The target is a DUF3788 domain-containing protein from Clostridium kluyveri, a member of a family whose function is unknown. The binder is a nanobody, a single antibody domain that reaches its target mainly through three loops, CDR1, CDR2 and CDR3. Residues in both proteins are numbered sequentially along the chains shown here.

Target sequence: MYERMLNKQIIPSLNDIYETIGKESILYLEKLHQFMIDSYELSIRLKFRFGSDHGWCYKYCHKNKHICYVFFEKGAFTVIIQIGENQLNKLYNKLDSLSLEDKDAWKNQYSYRILSNKNLEDIKSIIAIKMNSIKKKVS

Starting binder sequence: QVQLQESGGGLVQAGGSLRLSCAASGSISSNDDMGWYRQAPGKQRELVAVIDRTKTFYADSVKGRFTISRDNAKNTVYLQMDSLRPEDTAVYYCNAVQMRGEIYWYWGQGTQVTVSS

Co-folded model of the target and the binder:
Amino acid sequence: MYERMLNKQIIPSLNDIYETIGKESILYLEKLHQFMIDSYELSIRLKFRFGSDHGWCYKYCHKNKHICYVFFEKGAFTVIIQIGENQLNKLYNKLDSLSLEDKDAWKNQYSYRILSNKNLEDIKSIIAIKMNSIKKKVS
Amino acid sequence: QVQLQESGGGLVQAGGSLRLSCAASGSISSNDDMGWYRQAPGKQRELVAVIDRTKTFYADSVKGRFTISRDNAKNTVYLQMDSLRPEDTAVYYCNAVQMRGEIYWYWGQGTQVTVSS
């Protein structure tokens, strides 16, 4: 169980997020942000999602299509992304701690905690796989 | 829509002090986060300090030596750098983050700080 930002009444600032996730995770988050901004036409919104278990997150969208959520917790952050298991097949054996989310009856909603550069590179690859699928369907 | 202009960089001897300024133009408010990042040659950009309306955050490498502050009337953020070390040598970038439903990230062009031994 992660120590998440669970007070809906207190909208976090960037400083609050940085204090929560810590200095190492700030580097990972900034690298993730830069990858996303450089790669896609993004909107990013601060949201409180998924009841009392998950809390404050960034919601990432490309145009009007949802990419992922990033939830903030003490010492780390977790990316939650909906992606088909068949889309993951090339990466499956390389992932450290991918877990299935079943909180809201959504299929193929995966949770991946970012604790290292390897986790960061893994999630970039997962996002890229999902986004290639979205681009093909839109075109 | 938001433009950031850094100033105050230069050459300083180790142990010395320097004050950076970053003037924001456009639609920045006291509720938006502002901060400083730095990038040394061949290294990744790293966070130095962030200030919001009431709180500050500092990287461990600068804690106790650097102080971020803000003049909301001038839309300006400052970085007071004391007890400077050669490893503080970098290009320093001002940053602003607006959270208006969507999150917008703005960067200045940077100012060089060089600390000689």
């Amino acid at each position: 169980m992660y120590e998440r930002m669970l007070n809906k009444q207190i909208i976090p600032s960037l400083n609050d997020i940085y204090e929560t996730i810590g200095k190492e995770s700030i580097l990972y988050l900034e690298k993730l942000h830069q990858f996303m901004i450089d790669s896609y036409e993004l909107s990013i919104r601060l949201k409180f999602r998924f009841g009392s278990d998950h809390g404050w997150c960034y919601k990432y969208c490309h145009k009007n299509k949802h990419i992922c959520y990033v939830f903030f917790e003490k010492g780390a952050f977790t990316v939650i992304i909906q992606i088909g298991e068949n889309q993951l097949n090339k990466l499956y054996n390389k992932l450290d701690s991918l877990s299935l989310e079943d909180k809201d009856a959504w299929k193929n909603q995966y949770s991946y905690r970012i604790l290292s550069n390897k986790n960061l590179e893994d999630i970039k690859s997962i996002i890229a796989i999902k986004m290639n699928s979205i681009k093909k369907k839109v075109s | 829509q938001v433009q950031l202009q850094e100033s105050g960089g230069g050459l300083v001897q180790a142990g010395g002090s320097l004050r950076l300024s970053c003037a924001a133009s456009g639609s920045i408010s006291s509720n938006d986060d502002m901060g400083w990042y730095r990038q040394a040659p061949g290294k990744q950009r790293e966070l130095v300090a962030v200030i919001d309306r009431t709180k500050t955050f500092y990287a461990d490498s600068v804690k106790g030596r650097f102080t971020i502050s803000r003049d909301n009337a001038k839309n300006t953020v400052y970085l007071q750098m004391d007890s400077l070390r050669p490893e503080d040598t970098a290009v320093y970038y001002c940053n602003a983050v607006q959270m208006r439903g969507e999150i917008y990230w703005y960067w200045g062009q940077g100012t060089q700080v060089t600390v000689s031994s």

Every structure and every outcome below was computed by a model that scored the interface; nothing was measured, and whether any of these designs truly binds is unknown.

In its modelled pose, the starting binder sat across two kinds of surface. One was helical and rich in charge, running from the target's P12 and S13 through D16, Y18 and E19 to K23, E30 and K31. The other was a strand, S43 to L46, with Y58 close by. CDR2 covered the first: the binder's D52 hydrogen-bonded to the target's S13, K55 formed salt bridges with D16 and E19, and F57 packed on E19 and I26. D33 of CDR1 hydrogen-bonded to the backbone of L14. CDR3 covered the second, with I103 pairing backbone to backbone with the target's I44, E102 bridging to R45, and M99 resting on L14 and L46. Framework residues filled in the edge, among them Y37 against Y18 and E30, and D60 against K23. This design was the first incumbent, the reference for the mutants that follow.

The first mutant carried M99A, in CDR3. Introduced into the binder, M99A was predicted to give an affinity that was conserved, so the incumbent stayed. M99 had packed on the target's L14 and L46, whereas the model found no reliable placement for A99. Alanine keeps only a stub of methionine's side chain, so the packing lost was probably not worth much to the predicted binding.

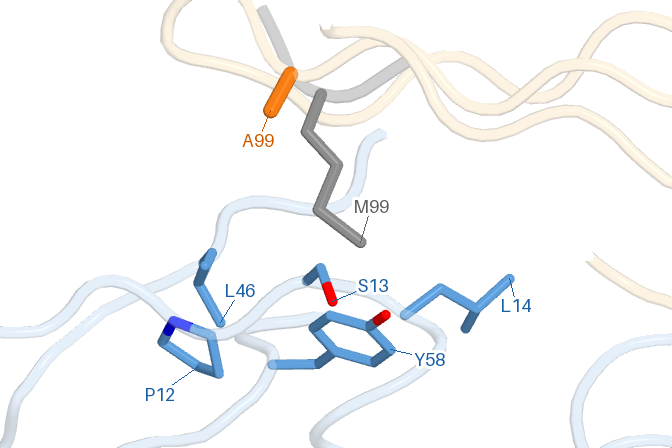
M99A, with the old side chain in gray, the new one in orange and the target's P12, S13, L14, L46 and Y58 in blue. Here and below, any dashes link polar atoms that lie close in one sampled model; some don't hold up in repeat predictions, and the text doesn't count them.

The next mutation was W105F, near the end of CDR3. Carrying it, the binder was predicted to be impaired in binding relative to the incumbent, which was kept. W105 had packed on the target's H33, and the position of F105 could not be modelled with confidence. Phenylalanine is aromatic too, but smaller, which suggests that aromatic character alone was not enough here and that tryptophan's size mattered.

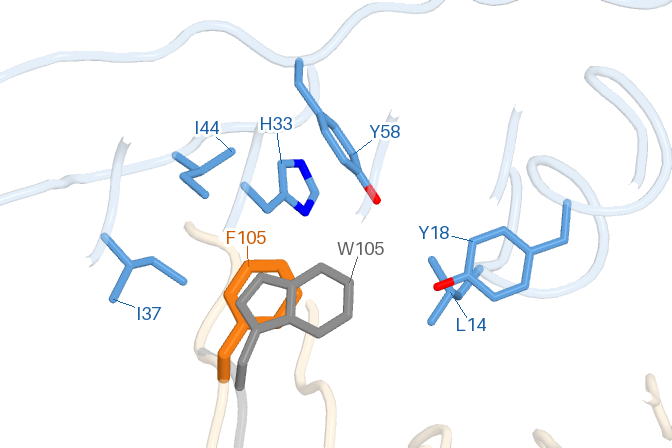
W105F beside the target's L14, Y18, H33, I37, I44 and Y58.

T56D followed, in CDR2. By the model's estimate it was likely a wash, and the incumbent stood. T56 had made only marginal contact with the target's N15 and E19, and D56 had no dependable pose. A residue at the fringe of an interface has little to lose, which may be why even a new negative charge hardly registered.

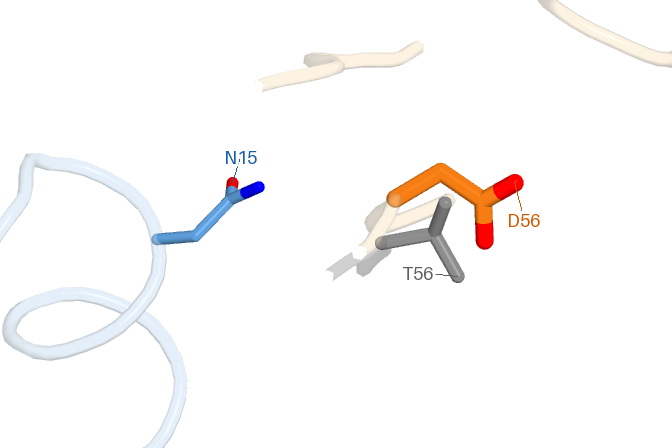
T56D beside the target's N15.

One position earlier in CDR2 came the mutation K55Y. Given K55Y, the model expected diminished binding, and the incumbent was retained. K55 had been doing two jobs: its backbone hydrogen-bonded to the target's N15, while its side chain formed salt bridges with D16 and E19. The model gave no trustworthy placement for Y55. Tyrosine is large and can pack, but it carries no positive charge to offer two acidic residues, and that is the likeliest reason for the loss.

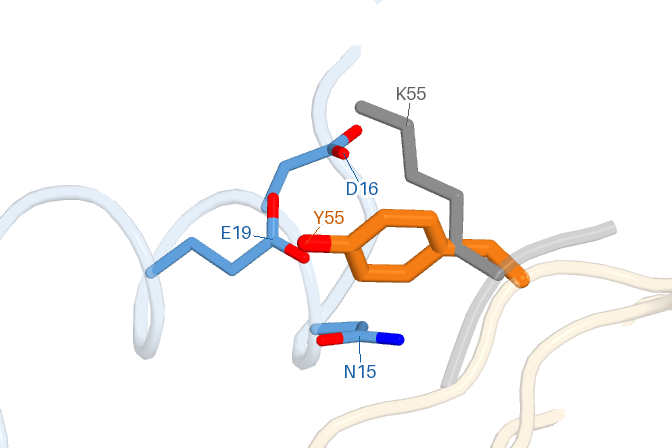
K55Y, laid onto the earlier design's pose, with the target's N15, D16 and E19.

K55T placed a small polar residue at the same position. In simulations of the complex, this mutant was predicted to bind less favorably than the incumbent, which remained in place. The contacts at stake were again the backbone bond to N15 and the salt bridges to D16 and E19, and T55 was not confidently placed either. Threonine and tyrosine differ greatly in size, yet both were predicted to do worse; what they share is the missing positive charge.

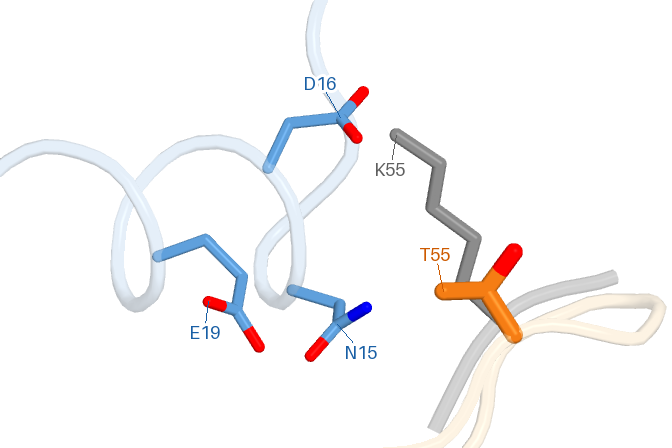
K55T with the target's N15, D16 and E19.

The next mutation, E102D, lay in CDR3. Introduced into the binder, it gave a predicted affinity that was conserved, and the incumbent was unchanged. E102 had packed on the target's R45 and formed a salt bridge with it. D102 could not be placed reliably, so whether the bridge survived is unclear. Aspartate is shorter but has the same negative charge, which may explain why so little changed.

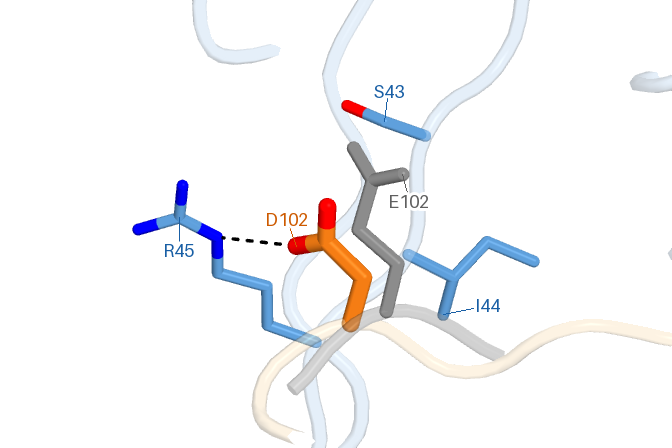
E102D beside the target's S43, I44 and R45.

D52V replaced a charged CDR2 residue with a greasy one. Carrying D52V, the binder was predicted to be impaired relative to the incumbent, which was kept. D52 had hydrogen-bonded to the target's S13 and packed on S13 and N15, although it also lay near D16, a residue of like charge. V52 had no confident position. Removing the repulsion might have been expected to help, but valine's side chain cannot form a hydrogen bond, and that loss probably weighed more.

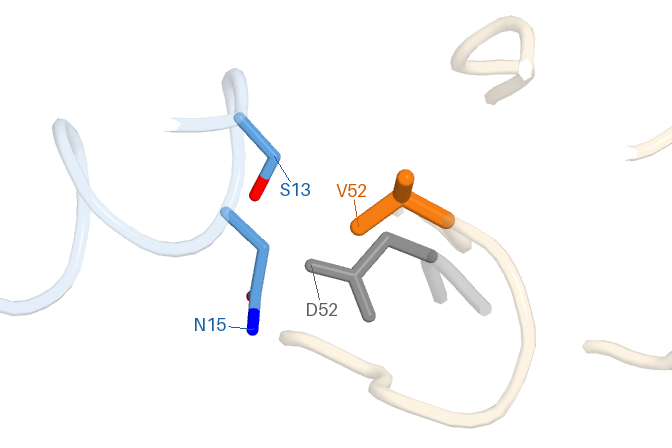
D52V beside the target's S13 and N15.

I103V was a subtle change, taking a single carbon from a CDR3 side chain. It was likely an improvement by the model's estimate, and this mutant became the new incumbent. I103 had paired through its backbone with the target's I44 and packed on I44 and Y58. V103 kept that pairing and packed on R45 and L46 as well. Elsewhere, the binder's D33 gained packing on S13 and a hydrogen bond to the backbone of N15. The slimmer side chain may simply have fitted better against the strand.

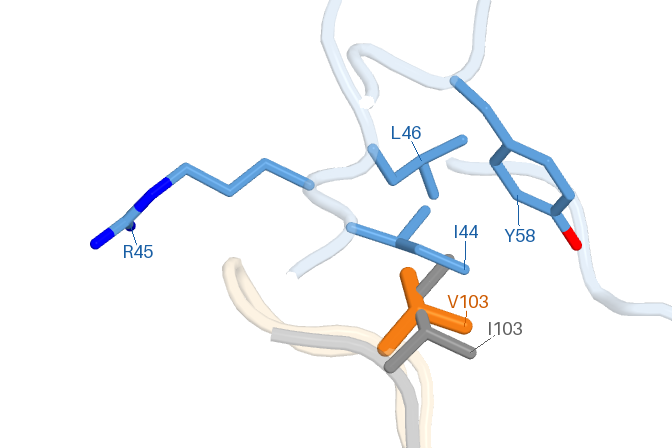
I103V with the target's I44, R45, L46 and Y58.

On that new background came E102Y. Given E102Y, the model expected improved binding, and the mutant was carried forward as the incumbent. The salt bridge between E102 and the target's R45 was gone, but Y102 still packed on R45. An aromatic ring can pack well against arginine's long side chain, and here that seems to have more than repaid the lost charge pair.

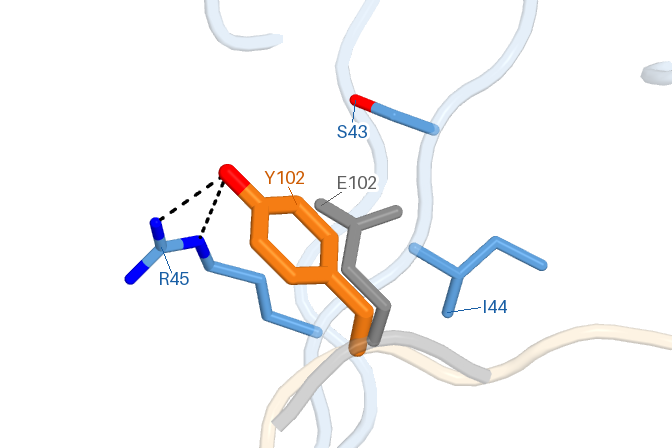
E102Y with the target's S43, I44 and R45.

V103M then changed the neighboring position again. In simulations of the complex, the mutant was predicted to bind far less favorably than the incumbent, which stayed. V103 had paired with the backbone of the target's I44 and packed on I44, R45, L46 and Y58; for M103 the model offered no reliable pose. Methionine is longer than valine and unbranched, and probably too bulky for a spot where losing one carbon had appeared to help.

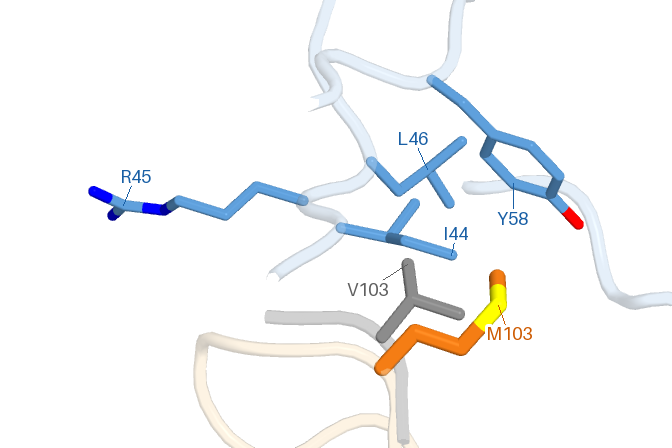
V103M with the target's I44, R45, L46 and Y58.

D52N returned to CDR2. Introduced into the incumbent, it gave a predicted affinity that was conserved, so nothing was carried forward. N52 kept the hydrogen bond to the target's S13, though not the packing on S13 and N15, and the like charge near D16 was removed. Other contacts shifted: the binder's Q44 now packed on K31, while D33 lost its packing on S13 and M99 its packing on I17. Asparagine is neutral but still polar, which may be why it was tolerated where valine was not.

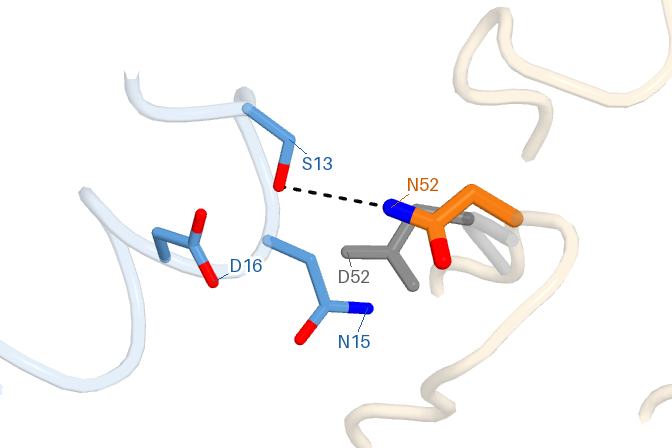
D52N with the target's S13, N15 and D16.

A double mutant came next, D52V together with Y102K. Carrying both, the binder was predicted to be severely impaired relative to the incumbent, which was retained. D52 had hydrogen-bonded to S13 and packed on N15, and Y102 had packed on R45; neither V52 nor K102 was confidently placed. D52V alone had already looked worse in the original background, and K102 would bring a positive charge toward the target's R45, which is also positive. Since Y102K was never tried by itself, its share of the damage cannot be stated.

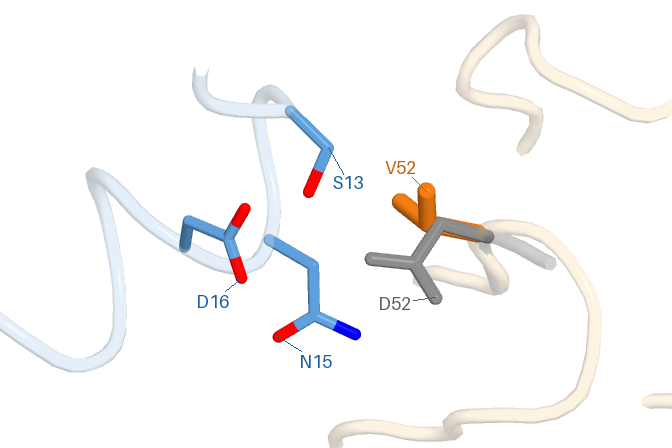
The D52V site of the D52V and Y102K double mutant, laid onto the earlier design's pose, with the target's S13, N15 and D16.

K55H put a residue with some basic character at position 55. It was likely a setback, and a large one, by the model's estimate; the incumbent stood. H55 kept the backbone hydrogen bond to the target's N15 but lost the salt bridges to D16 and E19. New contacts appeared nearby, with the binder's Q44 bonding to and packing on K31 and its R45 bonding to Q34, yet they did not compensate. Histidine is shorter than lysine and mostly uncharged at neutral pH, so it is probably a poor substitute against two acids.

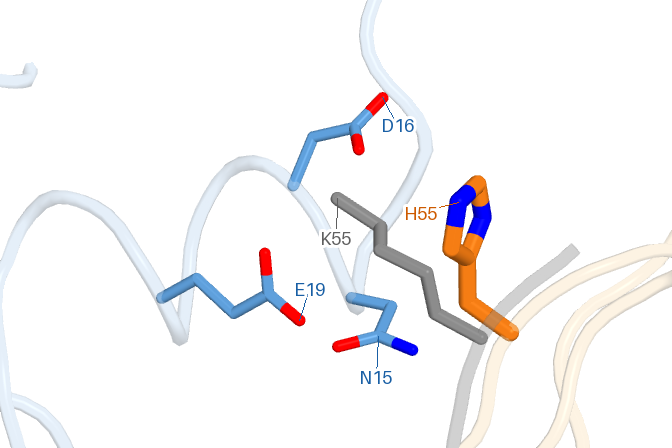
K55H with the target's N15, D16 and E19.

M99Q exchanged a greasy CDR3 side chain for a polar one of similar length. Given M99Q, the model expected improved binding, and the mutant became the incumbent. In this background M99 had packed on the target's S13, L14, I17, L46 and Y58. Q99 kept only the packing on L46, but it hydrogen-bonded to Y58 and to the backbone of P12. Those polar contacts plausibly outweighed the lost packing, which agrees with the earlier sign that M99 could be trimmed at little cost.

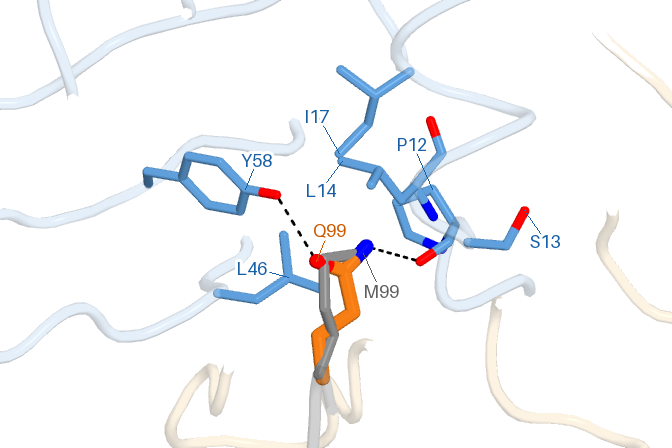
M99Q with the target's P12, S13, L14, I17, L46 and Y58.

The following mutant paired N31I, in CDR1, with Y104K, in CDR3. In simulations it was predicted to bind more favorably than the incumbent, and it took that place. Neither position had a steady contact with the target before or after. Around them, Q99 gained packing on S13 and Y102 on S43, while Q99 lost its bond to the backbone of P12 and G101 its backbone pairing with L46. These mixed changes do not explain the gain, and the two mutations were never separated, so neither can be credited.

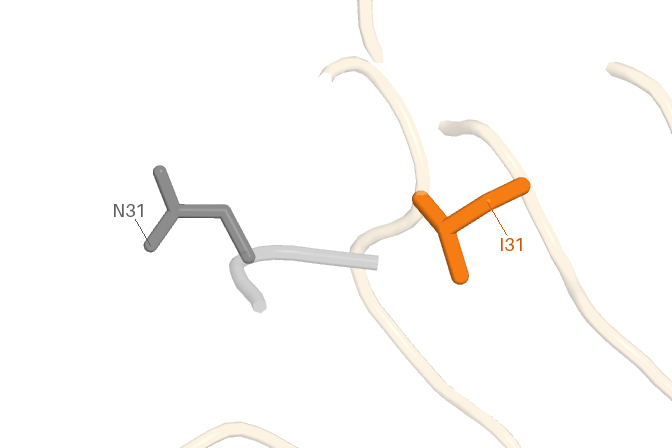
N31I, with the old binder laid onto the new pose and no target residue near enough to be drawn.

T56P put a rigid residue at the edge of CDR2. Introduced into the incumbent, it gave a predicted affinity that was conserved, and the incumbent was kept. P56 grazed the target's N15 and E19, much as T56 had grazed N15. Its neighbor K55 gained a hydrogen bond to N15 and a salt bridge with E19, and why this brought no predicted benefit is not clear from the contacts.

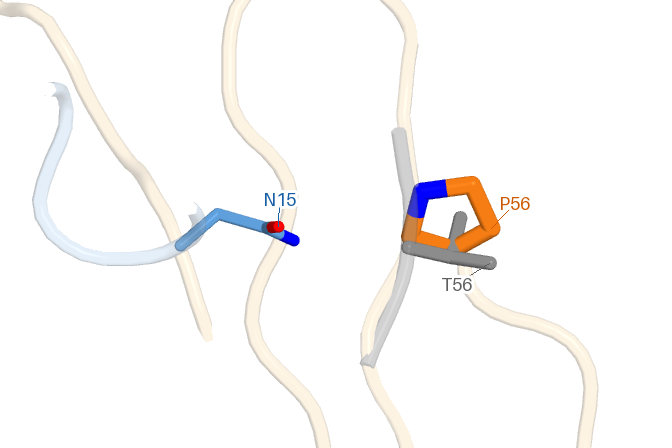
T56P beside the target's N15.

The best design was therefore the mutant that had added N31I and Y104K to I103V, E102Y and M99Q. It was predicted to bind far better than the starting binder.

Final binder sequence: QVQLQESGGGLVQAGGSLRLSCAASGSISSIDDMGWYRQAPGKQRELVAVIDRTKTFYADSVKGRFTISRDNAKNTVYLQMDSLRPEDTAVYYCNAVQQRGYVKWYWGQGTQVTVSS

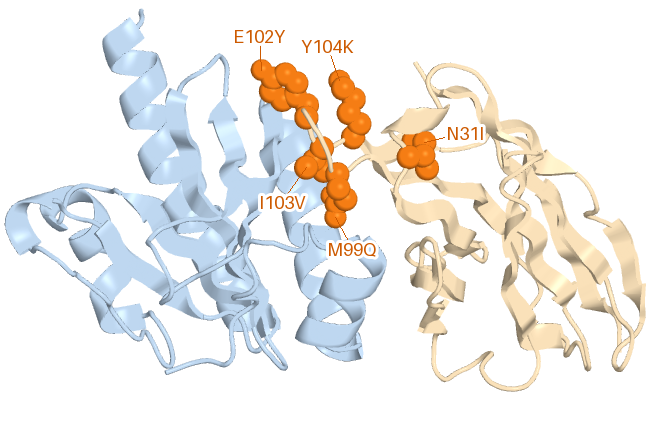
The whole final complex, with the target in pale blue, the binder in pale orange and the side chains that differ from the start as orange spheres.

What the predictions favor on this target begins with charge on the helical side. Position 55 should remain lysine, facing D16 and E19: tyrosine, threonine and histidine were all predicted to be worse. Position 52 needs a polar side chain that can hydrogen-bond to S13; aspartate and asparagine were predicted to do equally well, while valine was worse alone and far worse alongside Y102K. Against the strand, position 103 favors a small branched side chain, valine over isoleucine, and methionine should be avoided. Position 102 favors tyrosine packed on R45 over an acid, and lysine there is suspect but untested alone. Position 99 does not depend on greasy bulk, and glutamine, which can bond to Y58, was preferred to methionine. Position 105 should stay tryptophan, against H33. Position 56 matters little, as aspartate and proline both left the prediction unchanged. Isoleucine at 31 and lysine at 104 are worth keeping as a pair, with their separate merits unknown. D33, Y37, F57 and D60 also make contacts in the final model, but they were never varied, so their importance remains an assumption.